# Substitutions in a minibinder against a Pseudomonas imine deaminase

The target was the reactive intermediate/imine deaminase from Pseudomonas.

Target sequence: MAGNQTGAIQLISTANAAAPGGHYAQAVVHQGVLYVSGQLPIRADGVHSADQSFEVQAAIALDNLVAILGAAGRSTRDLLKVTVYVAGIEHWPAFDQIYARYLGEHRPARAVVPVPALHHGYLIEIEAMALATG

Starting minibinder sequence: SFGLSDEDFAYFFGIIERRYFEVKPEYEGAAAEDRNSDEYKWAKQLYKLNERWYRELKAELEARQ

The predicted pose of the binder on its target:
């Protein structure tokens, strides 16, 4: 396969999630694990949402995560670990409500970490690890 | 209901609507293949959760118009 070798680090890329804003991949695969870079609430078309409510931002970040999982042939069912950074612990209840709709009954390992600030003034960033083929 | 502006609510609803229409065919495909599989059980619970939420948010969208 072009750009991939057995045992190498495989890059995942999709136009259905926000393009990387720096020197990183949307996700990488190695030894059966998918590592998803931190997803900010940037829409797949590059439009920023930092002026929108937390609920909109959370849904966009989760949509980016789902799109990247899908590009790897996976879904939220395959999540192993989810780490969520929130600018304000007061957002936890709204996050939990929205997050549950993406995960259903699946319960990966999770941390929700309050932080003083996120890039571009965002309220949420999500990184994850998931099962992968290969 | 969320305490969102009508504009932000419409954006939020659009995202949830897109998600519902993504999970629905996954459920229908799994149901056609094997109704005893773990894949079907997963797809069913996720579909039902998202269908309920879509219905509730759609009703709220219409009430805001």
């Amino acid at each position: 396969m072009a750009g991939n070798q057995t045992g190498a680090i495989q890059l995942i890329s999709t136009a259905n999630a926000a393009a990387p804003g720096g020197h990183y991949a949307q996700a990488v695969v190695h030894q059966g694990v998918l590592y998803v870079s931190g997803q900010l609430p940037i829409r797949a078309d590059g439009v920023h949402s930092a002026d929108q409510s937390f609920e909109v931002q959370a849904a966009i970040a989760l949509d980016n995560l789902v799109a990247i999982l899908g590009a790897a042939g996976r879904s939220t069912r395959d999540l192993l670990k989810v780490t969520v950074y929130v600018a304000g612990i007061e957002h936890w209840p709204a996050f939990d409500q929205i997050y549950a709709r993406y995960l259903g009954e699946h319960r990966p390992a999770r941390a929700v970490v309050p932080v003083p600030a996120l890039h571009h003034g965002y309220l949420i960033e999500i990184e994850a690890m998931a099962l992968a083929t290969g | 209901s969320f305490g969102l502006s009508d504009e932000d609510f419409a954006y939020f609803f659009g995202i949830i609507e897109r998600r519902y229409f993504e999970v629905k065919p996954e459920y229908e495909g799994a149901a056609a293949e094997d109704r005893n599989s773990d894949e079907y059980k997963w797809a069913k619970q996720l579909y039902k959760l998202n269908e309920r939420w879509y219905r509730e948010l759609k009703a709220e969208l219409e009430a805001r118009q």

All structures and effects on binding described here were computed predictions, not measurements.

## F2Y+E39R+L46R

With F2Y+E39R+L46R, predicted binding suffered badly relative to the starting design, and the mutant could not be placed reliably on the target. Binder F2 had rested against target E55, E39 had formed a salt bridge with target R77, and L46 had grazed target residues 101–104. The new arginines may have been repelled by target R77 and R101, although no single substitution could be blamed.

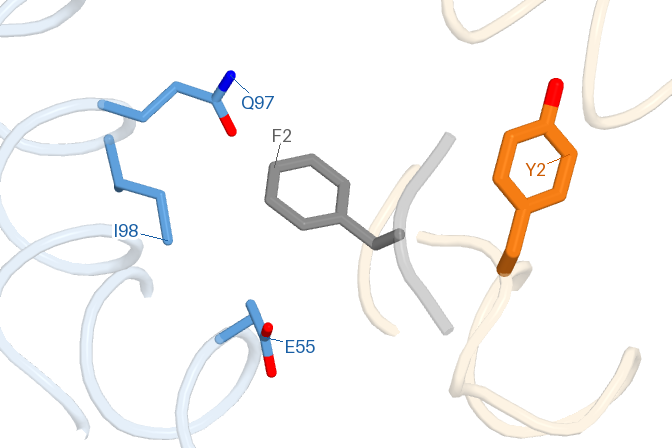
F2Y overlaid on the earlier pose, with the old side chain gray, the new one orange, and target E55, Q97 and I98 blue. In every panel, a dashed line is a polar contact in that particular model; the description keeps to bonds found in a majority of the models.

## D8N+R18E+D38M

Against the running best, still the starting design, D8N+R18E+D38M lost heavily on predicted affinity and gave no dependable complex. Binder D8 had hydrogen-bonded to target Q52 and the S53 backbone, while D38 had only brushed target R77. Binder R18 had paired with target D63, so a glutamate there plausibly turned attraction into repulsion.

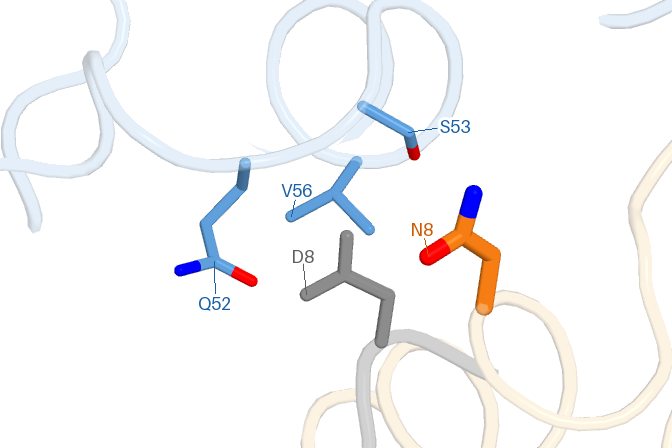
D8N beside target Q52, S53 and V56.

## Q45R

The Q45R mutant was predicted to be a far worse binder than the running best. Binder Q45, on the second helix, had lain along target G104 and E105 and hydrogen-bonded to the E105 backbone. Arginine might have seemed a natural partner for that glutamate, yet no convincing binding mode emerged. The fit of the amide against the main chain probably mattered more than charge.

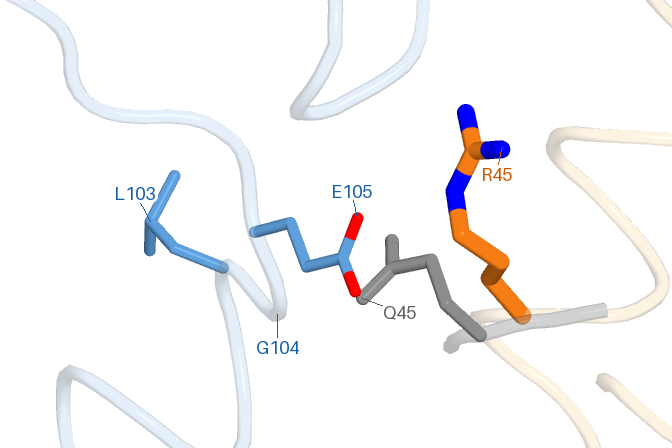
Q45R with target L103, G104 and E105.

## R19A+W53Q

R19A+W53Q likely made the binder much looser than the running best, according to the prediction, and left its position uncertain. Binder R19 had leaned on target Y102 and bonded to its backbone, while W53 had covered target I98 and R101. Both replacements were smaller, and presumably left much of this target helix exposed.

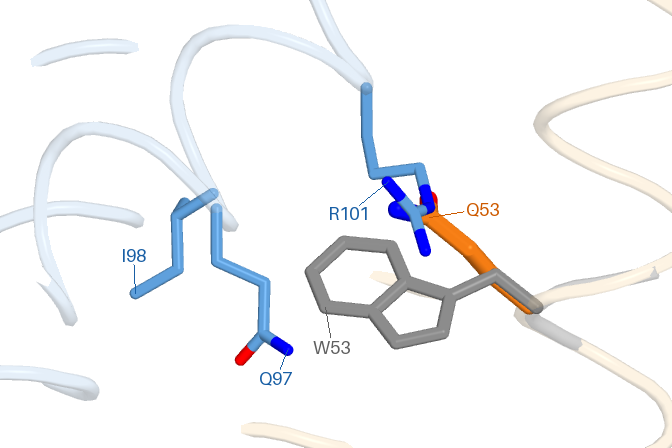
W53Q superimposed on the earlier pose, near target Q97, I98 and R101.

## I15M+L46V+L49E

As for I15M+L46V+L49E, computed binding fell sharply, with no trustworthy structure to inspect. Binder I15 had sat on target A59 and I60, L49 had lain against target R101, and L46 had made only glancing contact. A flexible methionine, a shorter valine and a charged glutamate could each have disturbed the nonpolar packing.

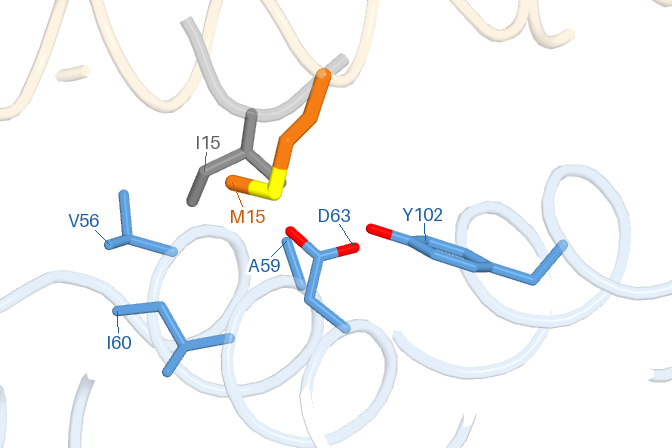
I15M among target V56, A59, I60, D63 and Y102.

## F2D+W42F

Against the running best, F2D+W42F won on predicted affinity, and both substitutions were carried forward. Binder D2 gave up the contact that F2 had made with target E55. On the second helix, F42 kept the tryptophan's contacts with target R77, L103 and H106 but no longer reached T76. The smaller ring may have seated more comfortably, though the contacts alone did not explain the gain.

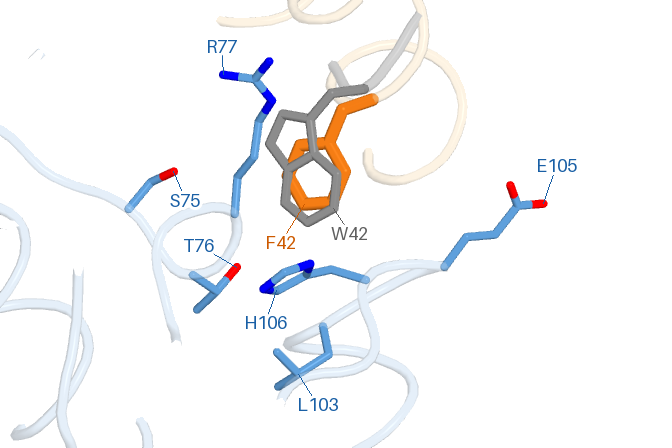
W42F with target T76, R77, L103 and H106.

## R18L+R19I+F42Y

The R18L+R19I+F42Y mutant was modelled as a much poorer binder than the running best, with no well-defined placement. Aliphatic side chains could reproduce neither the salt bridge from binder R18 to target D63 nor the hydrogen bond from R19 to the target Y102 backbone. Y42 also added a hydroxyl near target L103 and H106, whose effect could not be separated from those losses.

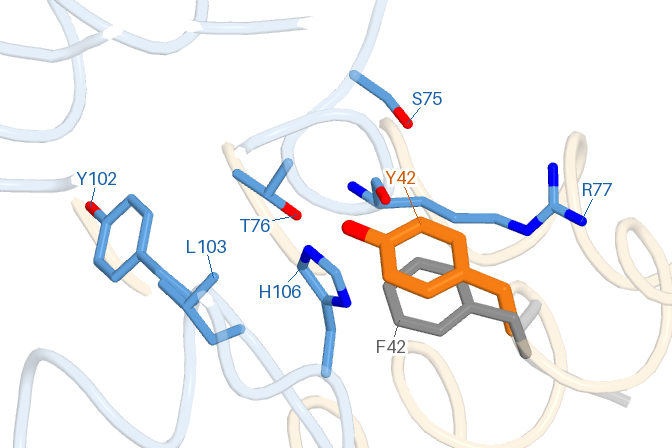
F42Y laid onto the earlier pose, with target T76, R77, L103 and H106.

## L49I

L49I was expected to make the binder far looser than the running best. Binder L49 had rested on target R101, whereas the mutant had no reliable bound arrangement. Isoleucine is equally large and similarly hydrophobic but branches nearer the backbone. That shape may have been awkward in this particular sequence background, but the contacts did not account for so large a drop.

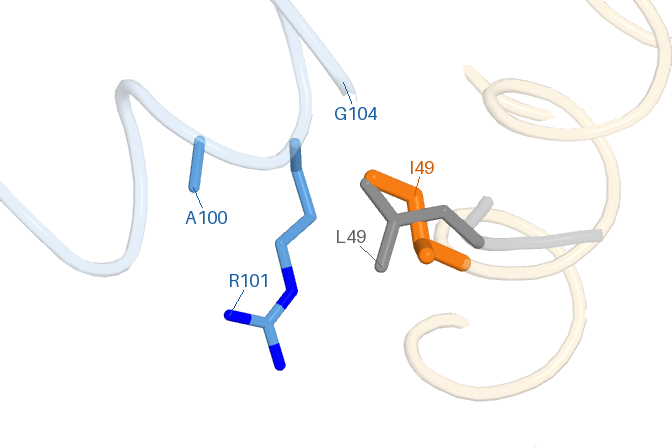
L49I next to target A100, R101 and G104.

## D8A+L46Y+W53E

In the case of D8A+L46Y+W53E, predicted binding suffered severely and the complex became uncertain. Alanine could not supply binder D8's hydrogen bonds to target Q52 and S53, and tyrosine added bulk where L46 had skimmed the surface. Glutamate replaced the indole covering target I98 and R101. As with R19A+W53Q, losing W53 was a plausible but unisolated cause.

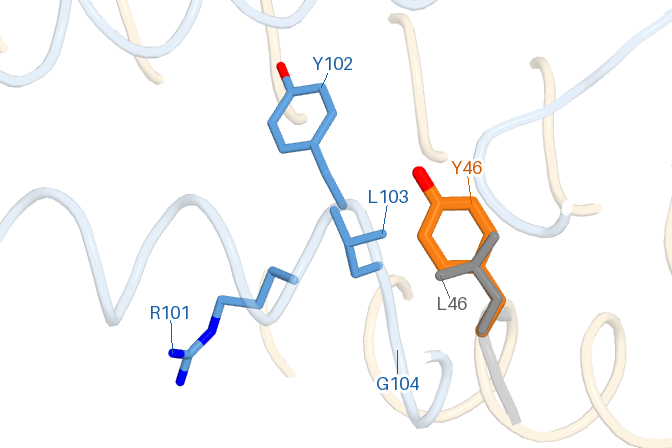
L46Y overlaid on the earlier pose, beside target R101, Y102, L103 and G104.

## L4K+F12K+R19M

Compared with the running best, L4K+F12K+R19M lost by a wide margin on computed affinity, and no credible interface emerged. Binder F12 had spanned two target helices, touching E55, V56 and A59 on one and I98 on the other. Lysine would probably be costly to bury in that largely nonpolar patch. The mutant also replaced binder L4, beside target E55, and removed the group through which R19 had bonded to target Y102.

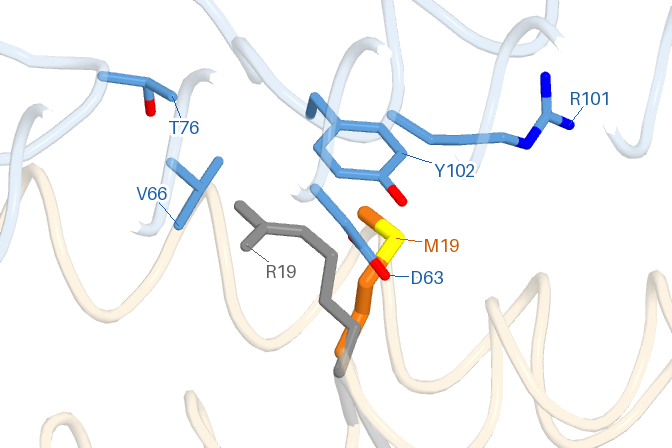
R19M set onto the earlier pose, with target D63, V66, R101 and Y102.

## D8Q+D38V

The D8Q+D38V mutant was a far worse predicted binder than the running best, and its placement was unresolved. Binder D38 had scarcely reached target R77, whereas D8 had engaged target Q52, S53 and V56. A longer, neutral glutamine may have fitted that site poorly, or valine may have unsettled the binder's second helix.

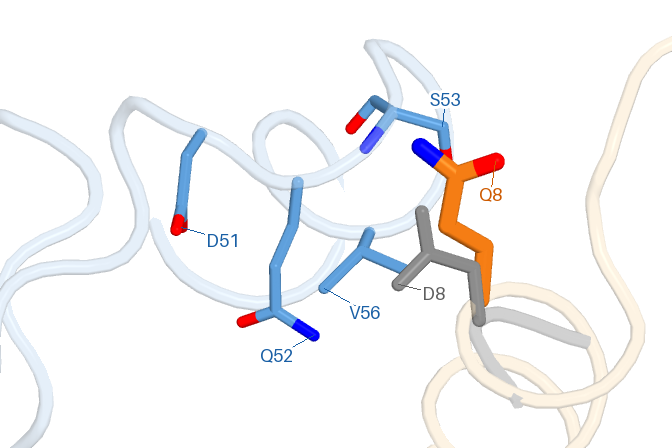
D8Q superimposed on the earlier pose, near target D51, Q52, S53 and V56.

## D2Y

D2Y was predicted to make the binder tighter than the running best, and it was kept. Binder D2 had made no lasting contact, but Y2 lay against target E55, so an aromatic ring apparently suited this acidic neighbour better than another carboxylate. The tyrosine was therefore an unlikely culprit in F2Y+E39R+L46R.

Elsewhere, binder I15 reached target V56, W53 reached target Y102, and E56 formed a salt bridge with target R101. Binder D8 lost its bond to the target S53 backbone, and F42 left target L103.

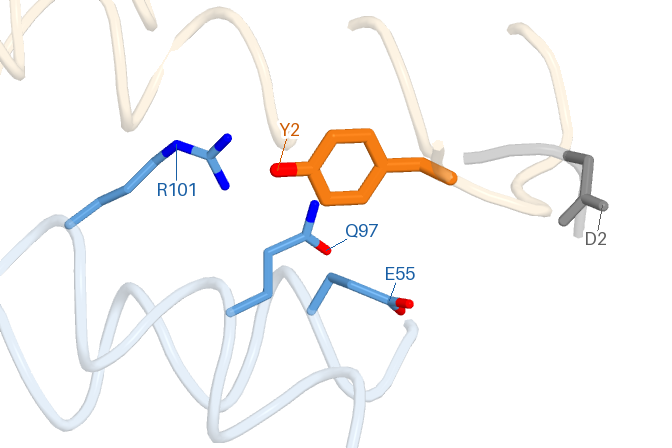
D2Y with target E55, Q97 and R101, the old binder laid onto the new pose.

## R19H+P25A+E51L

With R19H+P25A+E51L, modelled binding improved, and all three substitutions were carried forward. Binder H19 stayed against target Y102 but hydrogen-bonded to the backbone of target R101 instead. Unlike the alanine, isoleucine and methionine tried there, histidine offered both a flat face and a polar group.

Neither A25 nor L51 touched the target steadily, although removing a proline may have stabilized the first helix, so the credit could not be assigned. Binder E39 paired with target R77, F42 regained target L103 and L46 met target Y102, while the binder's W53 and E56 lost their newly acquired contacts.

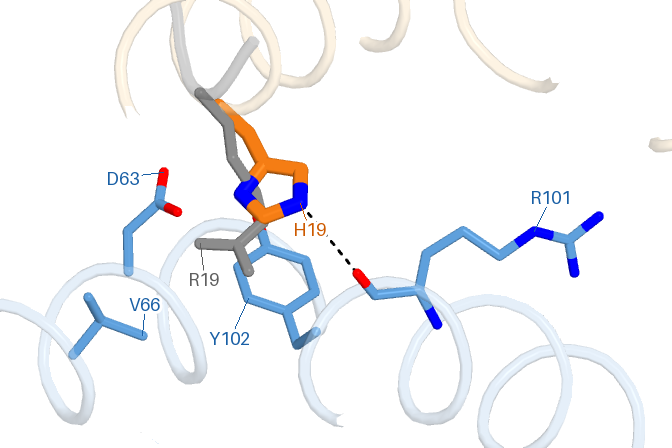
R19H among target D63, V66, R101 and Y102.

## F12K+L46D

Against the running best, F12K+L46D lost heavily on predicted affinity and could not be positioned with confidence. Binder F12 had contacted target E55, V56 and I98, and L46 had contacted target Y102. Both substitutions put charges where hydrophobic side chains had packed, and the cost of stripping away their water was a likely explanation.

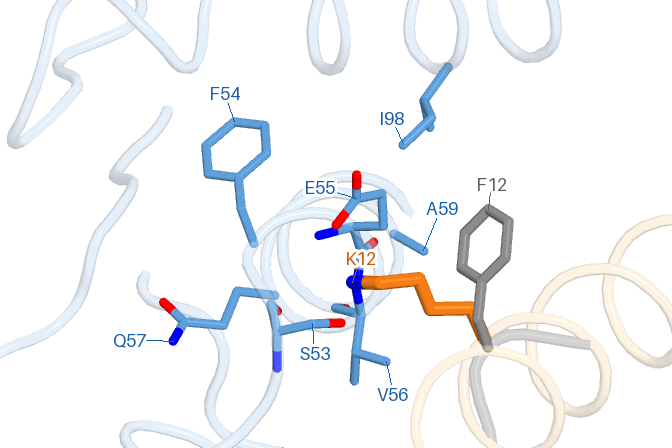
F12K overlaid on the earlier pose, with target E55, V56, A59 and I98.

## I15E+E39K+L46M

The I15E+E39K+L46M mutant was computed to be a much weaker binder than the running best, with no settled binding mode. I15E put a carboxylate where the binder had met the nonpolar target residues V56, A59 and I60, and E39K reversed the charge facing target R77. Either seemed more disruptive than the conservative L46M beside target Y102, though none was tested alone.

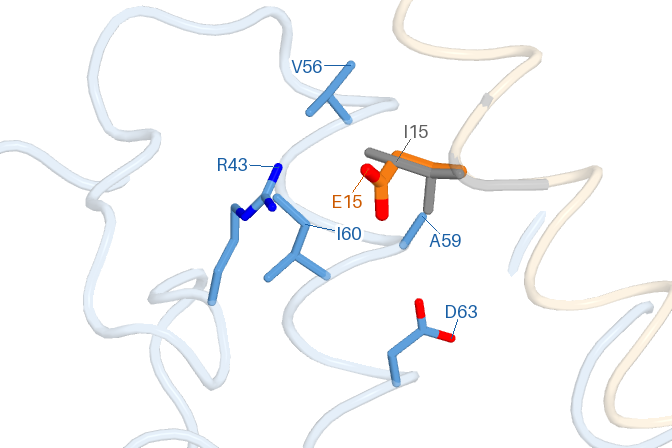
I15E laid onto the earlier pose, near target V56, A59, I60 and D63.

## L4K+Q45S

L4K+Q45S was expected to leave the binder looser than the running best. Binder K4 did not keep the leucine's contact with target E55. S45 still touched target E105 but lost G104 and the backbone hydrogen bond, presumably because serine was too short. Binder F12 also slipped off target I98, and I15 off target V56.

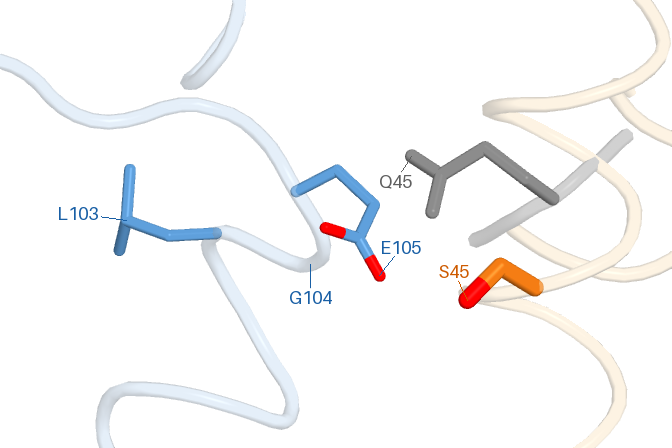
Q45S beside target L103, G104 and E105.

## G29A+L49I+R52A

For G29A+L49I+R52A, predicted binding improved, and the mutant became the running best. Binder I49 kept target R101 and added G104, while W53 regained target Y102. Binder H19 lost its backbone hydrogen bond, F42 lost target L103, and L46 lost target Y102.

Binder positions 29 and 52 made no steady contact before or after, though alanines there may have favored the helices. Since L49I alone had fared very badly earlier, its effect apparently depended on these companions or on the substitutions adopted in between.

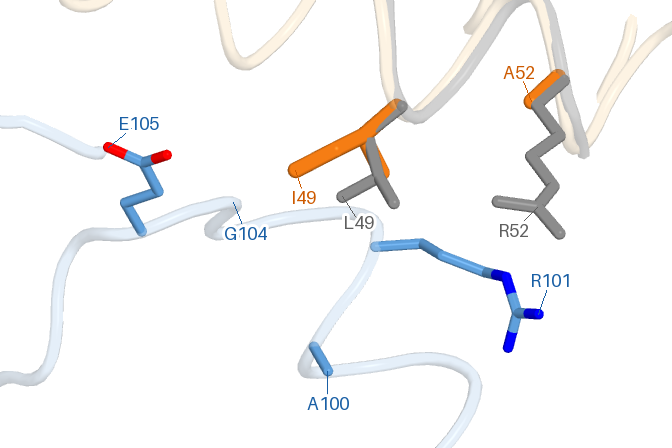
L49I and R52A with target A100, R101, G104 and E105.

## E39L

Set against the running best, E39L lost on modelled affinity. Binder E39 was by then only grazing target R77, and leucine packed against it more fully. Binder F42 traded target T76 for L103, and W53 left target Y102, while H19 and N50 gained contacts with target R101. These mixed changes gave no clear explanation, but a negative charge near target R77 may have helped even without a steady salt bridge.

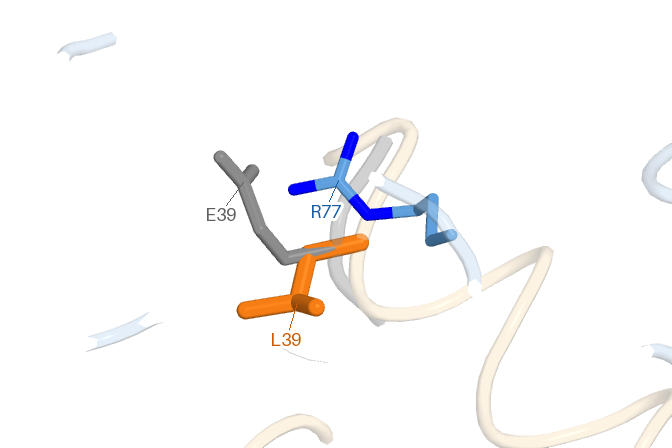
E39L next to target R77.

## I15T+Q45E+E56S

The I15T+Q45E+E56S mutant was predicted to be a worse binder than the running best. The smaller, more polar T15 kept target A59 but lost V56 and I60. Binder E45 lost the backbone hydrogen bond and target G104, and brought a like charge close to target E105. S56 gave up a marginal contact with target R101. Binder W53 also left target Y102, and new packing by F42 and L46 evidently did not compensate.

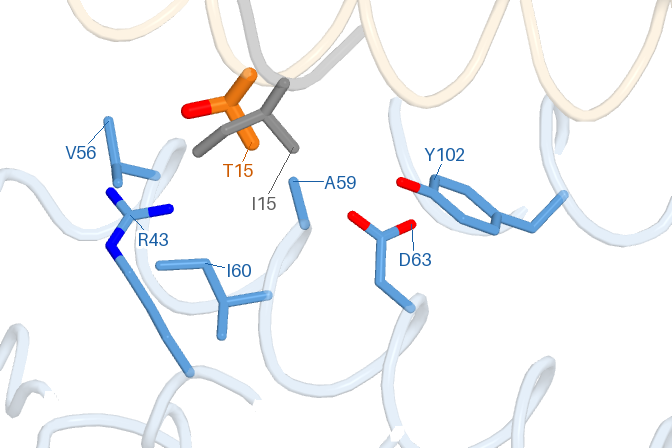
I15T among target V56, A59, I60 and D63.

## The overall best design

The best design came from the G29A+L49I+R52A mutant and was predicted to bind far better than the start. Altogether it carried F2Y+R19H+P25A+G29A+W42F+L49I+E51L+R52A, and its interface was modelled with confidence.

Final sequence: SYGLSDEDFAYFFGIIERHYFEVKAEYEAAAAEDRNSDEYKFAKQLYKINLAWYRELKAELEARQ

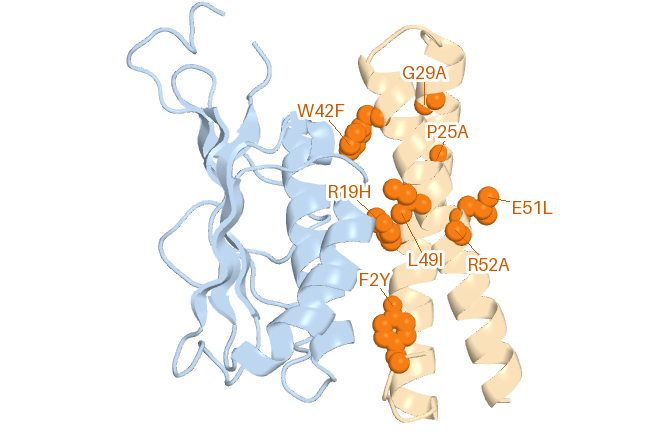
The whole final complex, with the target pale blue, the binder pale orange, and side chains that differ from the start as orange spheres.

## What this target wants from a binder

The predictions favored hydrophobic coverage of two target helices. Binder Y11, F12 and I15 covered the patch around target V56, A59 and I60, with L4 alongside at target E55. Binder F12, I49 and W53 together covered target I98, R101, Y102 and G104. Phenylalanine at binder position 42 fitted against target T76, R77 and H106, and tyrosine was preferred to aspartate at position 2.

Around that packing, the predictions favored well-matched polar groups. Binder Q45 and N50 hydrogen-bonded to the target backbone at E105 and R101, and every mutant that replaced Q45 fared worse. The best design also kept R18 opposite target D63 and an acid at position 39 near target R77, with a flat, polar histidine at position 19 against target Y102. Alanines away from the interface accompanied gains, though their contribution was never isolated.

The predictions disfavored mutants that put charges at hydrophobic binder positions 12, 15, 46, 49 or 53, reversed the charge at 18 or 39, or replaced D8. Those warnings all came from combined substitutions, and L49I showed that even a lone substitution's result need not hold in another background.